Designing an antibody against a bacteriocin immunity protein

This site on a bacteriocin immunity protein from Betaproteobacteria poses a problem of mixed chemistry. Its largely helical surface carries acids, bases, amides and aromatic rings, and a binder that covers the polar groups must make up for the water they lose.

Target sequence: MKSLTTEQKQELVDIINDEYGNALDFDDFTNALLGLLEDVPGFETAQEGTINKLTQQLWRKYHD

Starting antibody Fv: VH: EVQLVQSGAEVKKPGESLKISCKGSGYTFKNYFIGWVRQMPGKGLEWMGMIYPARSLTYYSEKFKVQVTISADKSISTAYLQWSSLKASDTAMYYCARTDVLYSWGMFYWGQGTLVTVSS VL: DIVMTQTPLSLSVTPGQPASISCRSSQSLLDDEGYNYLHWYLQKPGQSPQLLIYEASNRFSGVPDRFSGSGSGTDFTLKISRVEAEDVGVYYCMQTLEDSQTFGQGTKVEIK

Backbone model:
């Protein structure tokens, strides 16, 4: 999976905020994010470590 | 207040099984990773692995992935570290710690440690 | 695994004098958002480890301001501006960038 730009990362967070609000816990946030990543090219072949790192970065942005 | 309370010291013989515990309180247990750290007598800290209890998602150090099993029971806010067959070289202090994904998996809260002694 | 190398491994300090501990990683710990996945811990004699510094430079709650962290990428430093008797113990750096996380070897700090 190609690295997402900071703008693309913020767009994913904005979608989650718009659909689910700003109060998801980490488990629910992870579920929402994984649902969105199914539509991102290369998600099916992405390494688990890459997904974990992206999840952490987006979780941080979600709390901003 | 966040607390991690570990099970008591163990004296075991080689070949025996063992499961030690780490009970978290003062926070929503399932939402934070619990890491396990080994410290052999007189030695440094070694990261063994971690678990995200909400999904039973586990990560292991390559050194430890075939030696131990990390698990959790979120219904009782407890993480576990277990061996199917202990060796004398498993003699060590074992710590659990709560990590926080928001702060790059920093280990902000630590248990008191569980001393495991394995000798014939 | 990312190898974490601490120097020195042992340090004997006169009370009130500064101390500096270096930590070097085998690959960069800086992510594309500008965060360093590097943390510092102190283990005092007979105690559990405690967090001092997270993400290279942020002091954890309750940690005295004589402790400071700096550096980025592969080279990091922990400084104690004036060592006190209560600062004795073993200091560890740790990387959490990868799923398989690693500690440095530790630096033992003693009062002479």
């Amino acid at each position: 999976m190609k690295s997402l730009t900071t703008e693309q990362k913020q767009e994913l967070v904005d979608i989650i905020n718009d659909e689910y609000g700003n109060a998801l816990d980490f488990d629910d946030f992870t579920n929402a994010l994984l649902g969105l990543l199914e539509d991102v090219p290369g998600f099916e072949t992405a390494q688990e470590g890459t997904i974990n790192k992206l999840t952490q970065q987006l979780w941080r942005k979600y709390h901003d | 207040e966040v607390q991690l309370v570990q099970s008591g010291a163990e004296v075991k013989k080689p070949g025996e099984s063992l499961k030690i515990s780490c009970k978290g309180s003062g926070y929503t247990f399932k939402n934070y990773f619990i890491g396990w750290v080994r410290q052999m007598p007189g030695k440094g800290l070694e990261w063994m692995g971690m678990i995200y209890p909400a999904r039973s998602l586990t990560y292991y150090s390559e050194k430890f992935k075939v030696q131990v099993t990390i698990s959790a029971d979120k219904s009782i806010s407890t993480a576990y570290l277990q061996w199917s067959s202990l060796k004398a070289s498993d003699t060590a202090m074992y710590y659990c710690a709560r990590t926080d994904v928001l702060y790059s998996w920093g280990m902000f809260y630590w248990g008191q440690g569980t001393l495991v002694t394995v000798s014939s | 695994d990312i190898v974490m190398t601490q120097t020195p491994l042992s340090l004997s300090v006169t009370p009130g004098q500064p101390a500096s501990i270096s930590c070097r990683s085998s690959q960069s710990l800086l992510d594309d958002e500008g965060y360093n996945y590097l943390h510092w811990y102190l283990q005092k004699p007979g105690q559990s480890p405690q967090l001092l510094i997270y993400e290279a430079s942020n002091r954890f709650s309750g940690v005295p301001d004589r402790f400071s962290g700096s550096g980025s990428g592969t080279d990091f430093t922990l400084k104690i501006s004036r060592v006190e008797a209560e600062d004795v113990g073993v200091y560890y750096c740790m990387q959490t960038l990868e799923d398989s996380q690693t500690f440095g070897q530790g630096t033992k700090v003693e009062i002479k």

All structures and binding effects here are computed, not measured, and may be mistaken. The prefixes H: and L: mark the binder's heavy and light chains, and unprefixed residues belong to the target. Numbering is sequential along each chain. Each step makes replacements in the incumbent, the best design so far, and is compared with it.

1. Q: Where does the H:Arg55Asn/L:Tyr37Lys variant land relative to the incumbent? A: Far below it in predicted binding, so the starting design stays. H:Arg55 forms a salt bridge with Asp27 and a hydrogen bond with Asn31, while L:Tyr37 rests against Gln56 and hydrogen-bonds to it. The variant cannot be placed reliably on the target. Losing either the arginine's charge and reach or the tyrosine's ring could be responsible.

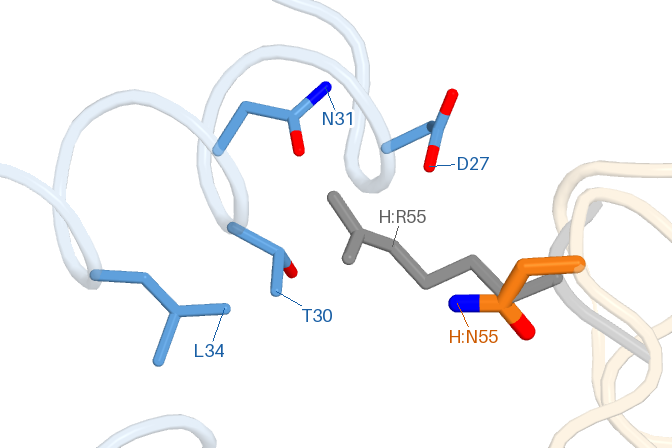
H:Arg55Asn laid onto the earlier pose near Asp27, Thr30, Asn31 and Leu34, with the old side chain gray, the new one orange and target residues blue. Only one of the repeated predictions is pictured each time, with dashes for its possible hydrogen bonds; the text goes by what most predictions agree on, which may be fewer bonds.

2. Q: Would H:Tyr52Val/L:Glu55Gln be worth keeping for binding purposes? A: No, predicted binding declines steeply. H:Tyr52 lies against Phe26 and Asp27 and hydrogen-bonds to the Asp27 backbone, and L:Glu55 pairs with Arg60. Valine lacks the ring and hydroxyl, and glutamine lacks the charge. No dependable structure emerges, and the two effects cannot be separated.

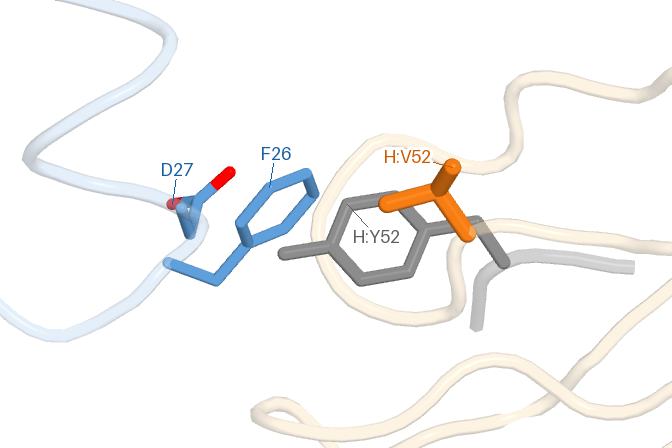
H:Tyr52Val beside Phe26 and Asp27.

3. Q: How does L:Glu33Tyr affect the binder's recognition of the target? A: Predicted recognition suffers badly. This CDR-L1 glutamate forms salt bridges with Lys9 and Lys61, hydrogen-bonds to Thr6 and touches Gln57. The tyrosine variant has no convincing bound arrangement, probably because a bulky neutral ring cannot stand in for a carboxylate between lysines.

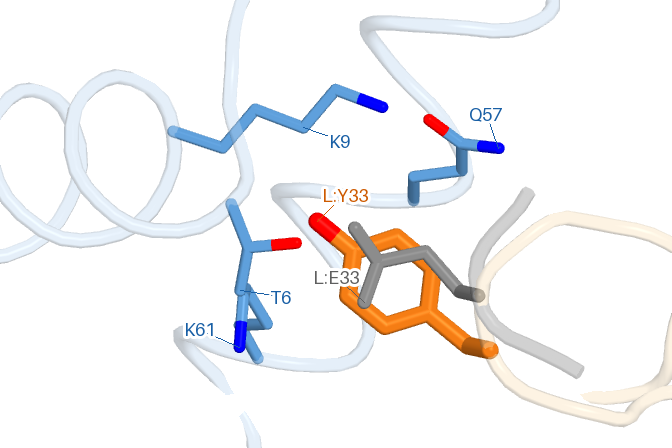
L:Glu33Tyr with Thr6, Lys9, Gln57 and Lys61.

4. Q: Is binding increased, decreased or unchanged by H:Val101Pro? A: Increased, in the prediction, and the variant becomes the incumbent. This CDR-H3 valine contacts Phe26, Gln56 and Trp59. Proline keeps the aromatic contacts and the backbone hydrogen bond to Gln56, though packing on Gln56 goes, as do some heavy-chain contacts with Asp25 and Asp27. The contacts do not explain the gain; proline may hold the loop in a suitable shape.

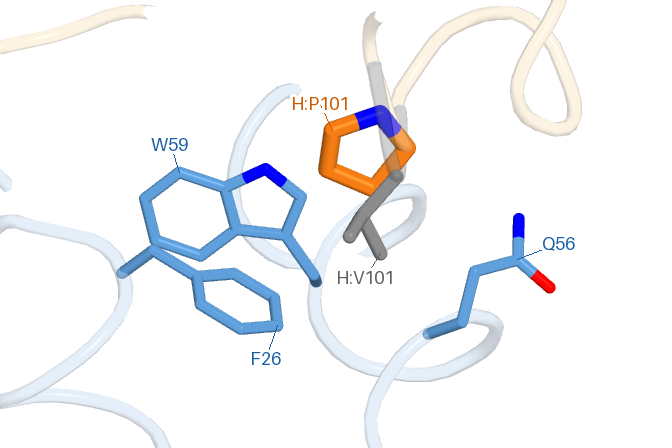
H:Val101Pro with Phe26, Gln56 and Trp59.

5. Q: What does L:Asp31Lys do to the strength of the complex? A: It is predicted to weaken it greatly. In the incumbent, this CDR-L1 aspartate pairs with Lys53 and hydrogen-bonds to Gln57. With lysine, the binder's placement becomes uncertain. Reversing the charge likely turns attraction into repulsion beside this basic stretch of helix.

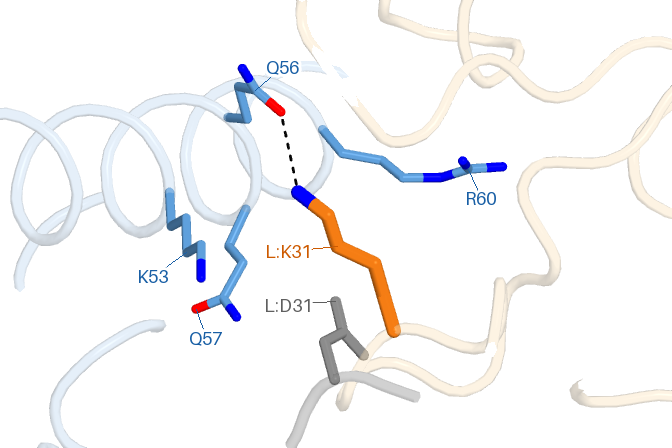
L:Asp31Lys with Lys53, Gln56, Gln57 and Arg60.

6. Q: Where does H:Pro101Val/L:Glu33Asp land relative to the incumbent? A: Far below it, as modelled, with no trustworthy pose. Restoring valine beside Phe26 and Trp59 undoes step 4, leaving the starting design with only L:Glu33Asp added. Since the start does dock, the lost pose points to the aspartate. It keeps the charge but is one carbon shorter, perhaps too short to reach Thr6, Lys9 and Lys61 together.

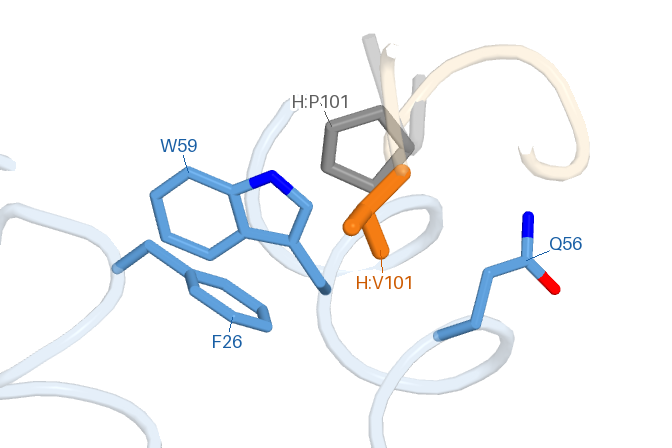
H:Pro101Val with Phe26, Gln56 and Trp59.

7. Q: If H:Ser104Val were adopted, would it be worth keeping? A: No, computed binding declines. The CDR-H3 serine hydrogen-bonds to Arg60, whereas valine only grazes Gln56 and Arg60. Losing a hydroxyl in polar surroundings plausibly costs more than is recovered by new contacts elsewhere with Asp25, Gly49 and Ile51.

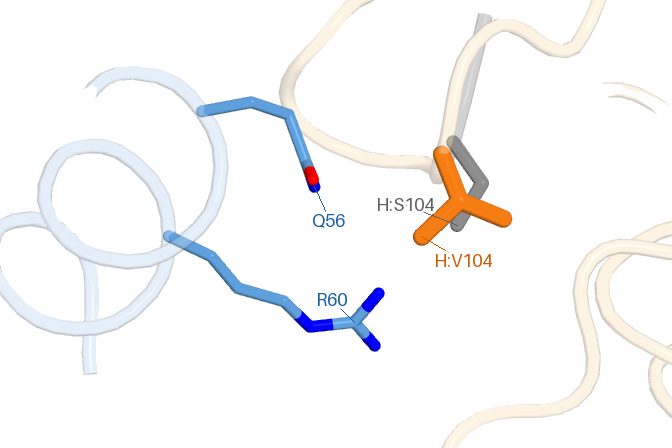
H:Ser104Val beside Gln56 and Arg60.

8. Q: What is the effect of H:Arg55Val/H:Leu102Val on recognition? A: Recognition is expected to suffer severely. H:Arg55 now pairs with Asp27 and Asp28, and H:Leu102 leans on Trp59 and His63. The variant's contacts cannot be read with confidence. Valine removes the charge at one position and shortens the hydrophobic reach at the other, and either could matter.

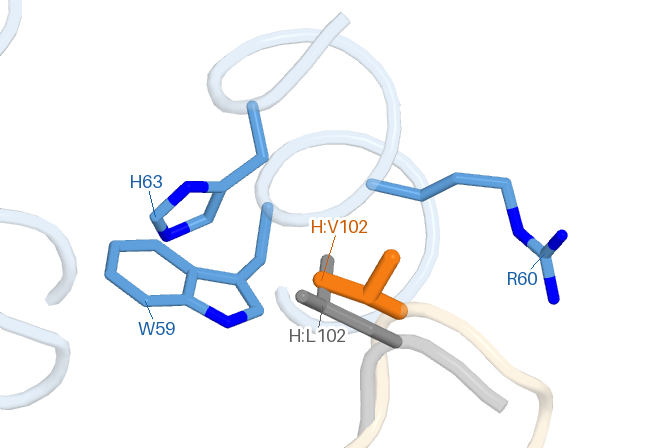
H:Leu102Val with Trp59, Arg60 and His63.

9. Q: Does H:Leu102Trp leave binding increased, decreased or unchanged? A: Sharply decreased, by prediction. Leucine fits against Trp59 and His63, but tryptophan yields no credible complex. The much larger ring probably crowds this part of the CDR-H3 interface, so its extra hydrophobic surface goes unused.

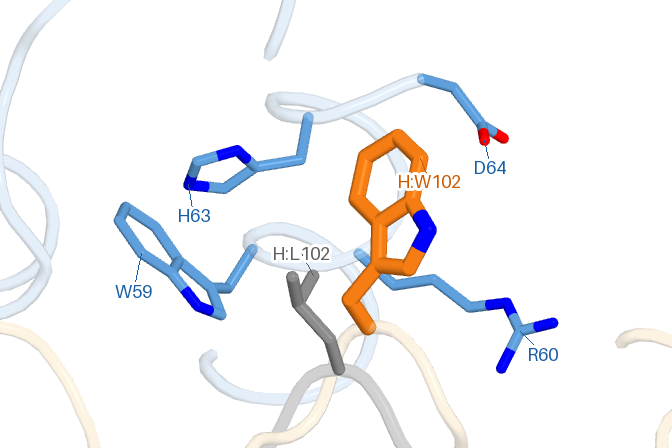
H:Leu102Trp with Trp59, Arg60, His63 and Asp64.

10. Q: What does H:Tyr52Phe/H:Trp105Tyr/L:Leu97Asp do to the strength of the complex? A: Nothing notable is predicted, and the incumbent stays. H:Phe52 keeps the packing on Phe26 and Asp27 but not Asp25, and H:Tyr105 covers Gln56 as tryptophan does. L:Asp97 exchanges packing on Lys53 for a salt bridge and a backbone hydrogen bond, while other heavy-chain contacts with Asp25 and Asp27 return. The aromatic swaps seem tolerated, although gains and losses could be cancelling.

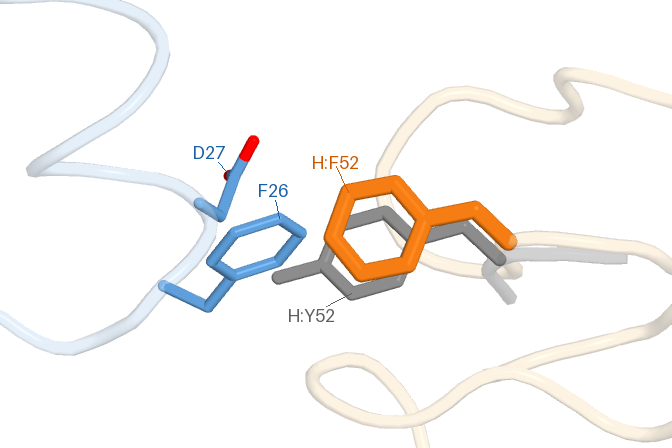
H:Tyr52Phe beside Phe26 and Asp27, with the old binder laid onto the new pose.

11. Q: Where does H:Arg55Lys/H:Trp105Tyr stand against the incumbent? A: On par in predicted binding, so it is not carried forward. Lysine retains the salt bridge to Asp27, gives up Asp28, touches Thr30 and hydrogen-bonds to Asn31. Tyrosine again lies on Gln56. Preserving the positive charge and the aromatic face apparently preserves most of what these positions supply.

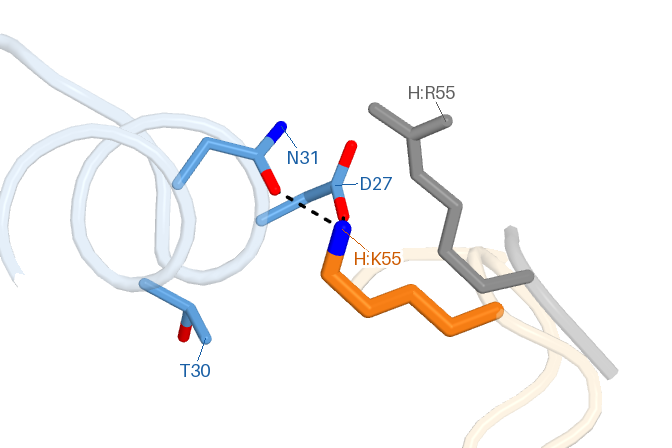
H:Arg55Lys near Asp27, Thr30 and Asn31, with the old binder laid onto the new pose.

12. Q: Would H:Leu102Lys be worth keeping? A: No, modelled binding falls a long way. Lysine still touches His63 and makes hydrogen bonds to the His63 backbone and, through its own backbone, to Arg60. However, leucine's packing on Trp59 disappears, as does the bond from H:Pro101 to Gln56. The new polar contacts seem a poor exchange for nonpolar cover on the tryptophan.

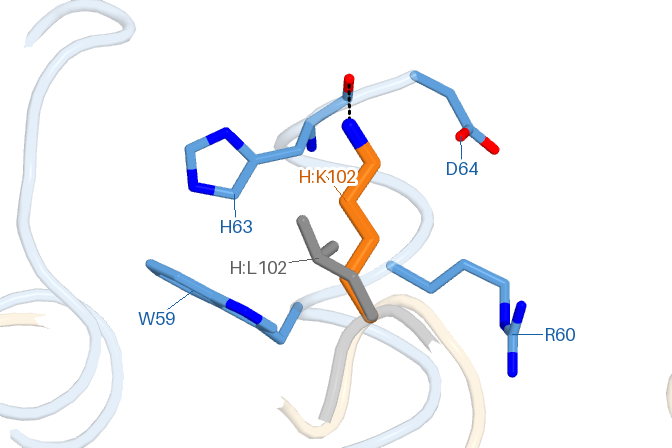
H:Leu102Lys with Trp59, Arg60, His63 and Asp64.

13. Q: How does recognition respond to H:Thr99Ala/L:Leu97Phe? A: It is predicted to improve, making this the incumbent. In CDR-L3, phenylalanine keeps leucine's packing on Lys53 and adds a backbone hydrogen bond to it. Elsewhere, H:Asn31 gains a hydrogen bond to Asp25. Neither H:Thr99 nor H:Ala99 touches the target consistently, but an indirect effect on CDR-H3 is possible, so the credit belongs to the pair.

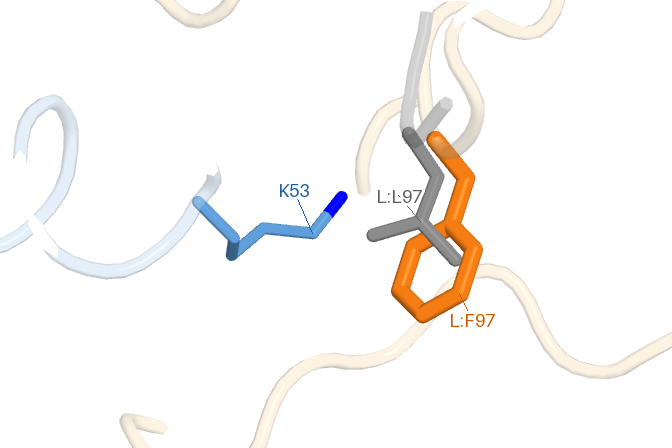
L:Leu97Phe beside Lys53.

14. Q: Is binding increased, decreased or unchanged with H:Thr28Ser/H:Phe33Tyr/H:Ala54Gly? A: Increased, as computed, and all three are carried forward. Where H:Phe33 touches Ile51, tyrosine meets Phe26 and hydrogen-bonds to Asn52. Glycine gives up most of alanine's contact with Asp27, and neither H:Thr28 nor H:Ser28 has a steady contact. H:Asn31 gains hydrogen bonds to the Phe26 and Asp27 backbone, while H:Arg55 loses its Asp27 salt bridge. The added hydroxyl and removed methyl may together let the loops settle more favorably, but no replacement is tested alone.

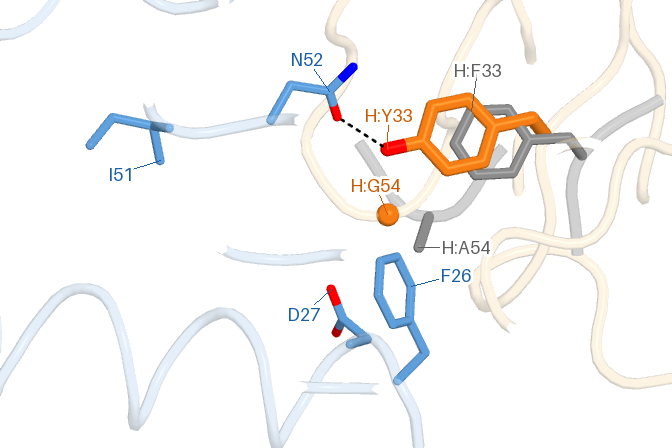
H:Phe33Tyr/H:Ala54Gly with Phe26, Asp27, Ile51 and Asn52.

15. Q: What does H:Leu102Asn/L:Asp31Thr do to the strength of the complex? A: It weakens it greatly in the prediction. Asparagine touches Trp59 and hydrogen-bonds to it and, by its backbone, to Arg60, but loses His63. Threonine merely brushes Lys53 and Gln57, whereas the aspartate bonds to Gln57 and now pairs with Arg60. H:Pro101 also parts from Trp59, and L:Asp32 from Lys9, suggesting damage to both the nonpolar and charged patches.

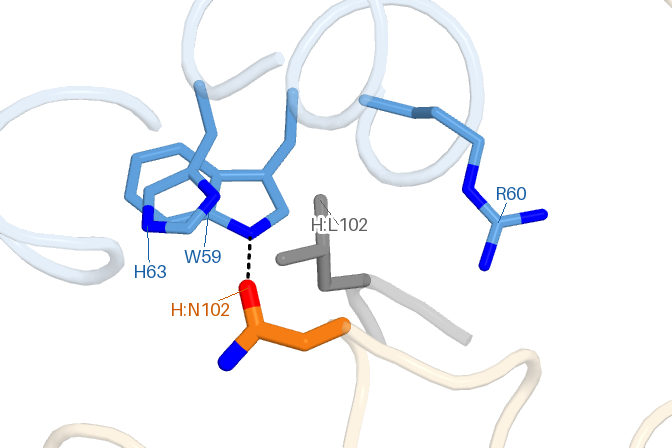
H:Leu102Asn with Trp59, Arg60 and His63.

16. Q: Where does H:Leu57Thr/L:Asp99Thr land relative to the incumbent? A: Above it in predicted binding, and it takes over. H:Thr57, like the leucine, hardly reaches Glu48. L:Thr99 gives up aspartate's hydrogen bond to Asn52 and just skims Gly49, while H:Tyr59 gains a bond to Asn52. These contacts do not clearly explain the gain. Removing an acid in the neighborhood of Glu48 might help, as might replacing a poorly buried leucine.

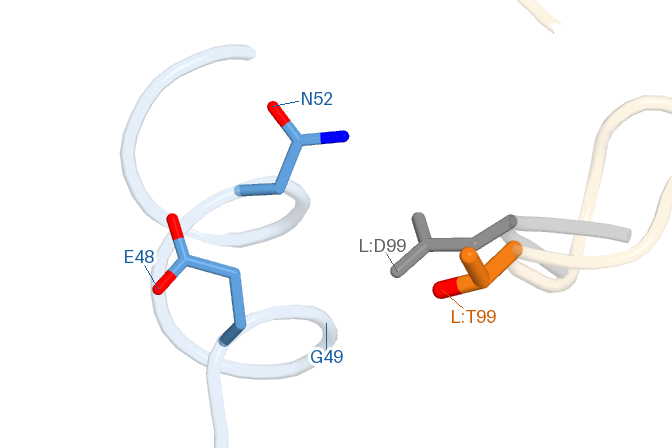
L:Asp99Thr with Glu48, Gly49 and Asn52.

17. Q: If H:Pro101Trp/H:Ser104His were adopted, would it be worth keeping? A: No, expected binding drops heavily. Proline nestles against Phe26 and Trp59, while the serine by now only lightly touches Gln56 and Arg60. The variant has no reliable pose. Both replacements add bulk to CDR-H3 and one removes proline's constraint, so crowding or a changed loop shape is plausible.

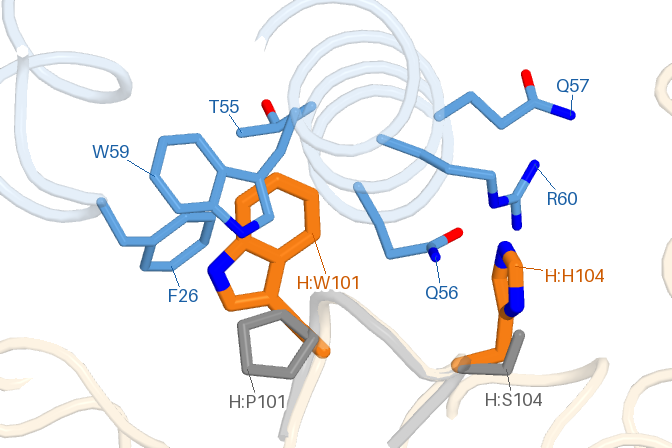
H:Pro101Trp/H:Ser104His laid onto the earlier pose near Phe26, Gln56, Trp59 and Arg60.

18. Q: How does H:Asn31Leu/L:Glu33Ala affect recognition? A: Predicted recognition suffers greatly, and the incumbent stays. H:Asn31 hydrogen-bonds to Asp25 and the backbone of Phe26 and Asp27, while L:Glu33 engages Thr6, Lys9 and Lys61. Nonpolar side chains cannot supply such bonds, and no well-defined complex results. Steps 3 and 6 suggest that losing the glutamate could suffice, leaving the asparagine's share unknown.

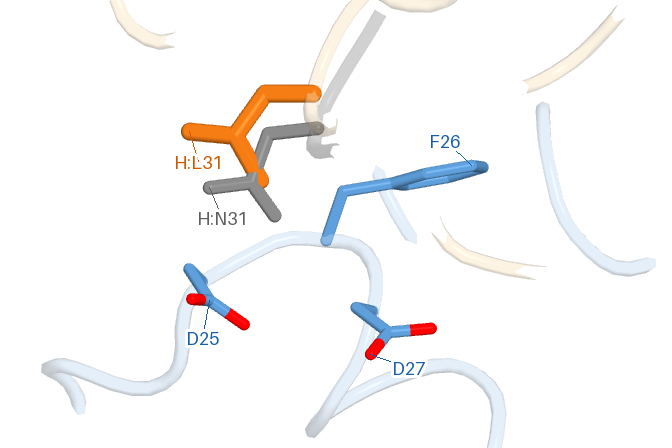
H:Asn31Leu with Asp25, Phe26 and Asp27.

The best design overall comes from step 16 and is predicted to bind far better than the start. It carries H:Thr28Ser/H:Phe33Tyr/H:Ala54Gly/H:Leu57Thr/H:Thr99Ala/H:Val101Pro and L:Leu97Phe/L:Asp99Thr.

Final sequence: VH: EVQLVQSGAEVKKPGESLKISCKGSGYSFKNYYIGWVRQMPGKGLEWMGMIYPGRSTTYYSEKFKVQVTISADKSISTAYLQWSSLKASDTAMYYCARADPLYSWGMFYWGQGTLVTVSS VL: DIVMTQTPLSLSVTPGQPASISCRSSQSLLDDEGYNYLHWYLQKPGQSPQLLIYEASNRFSGVPDRFSGSGSGTDFTLKISRVEAEDVGVYYCMQTFETSQTFGQGTKVEIK

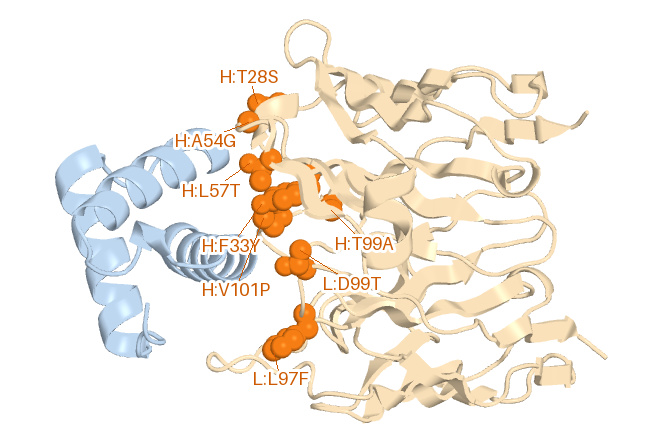
The whole final complex, with the target pale blue, the binder pale orange and side chains that differ from the start as orange spheres.

Against this target, the predictions favor an acidic CDR-L1 facing the basic patch: a full-length glutamate at L:33 for Lys9 and Lys61, and an aspartate at L:31 near Gln57 and Arg60. On the aromatic patch of Phe26, Trp59 and His63, they favor modestly sized nonpolar side chains, with proline at H:101 and leucine at H:102. A small polar serine suits H:104.

Around these, the favored design lays the rings of H:Tyr33, H:Tyr52, H:Tyr59, H:Trp105 and L:Tyr37 over Phe26, Asn52 and Gln56, and places L:Phe97 by Lys53. H:Lys30 and H:Asn31 offer charge and hydrogen bonds to Asp25 and Asp27. Arginine or lysine appears acceptable at H:55, as do conservative aromatic swaps at H:52 and H:105, though this evidence comes from combined replacements.

The predictions argue against shortening or neutralizing L:Glu33, reversing the charge of L:Asp31, and putting bulky or charged residues at H:102. They also caution against judging by new polar contacts alone, especially when these come at the expense of packing on Trp59.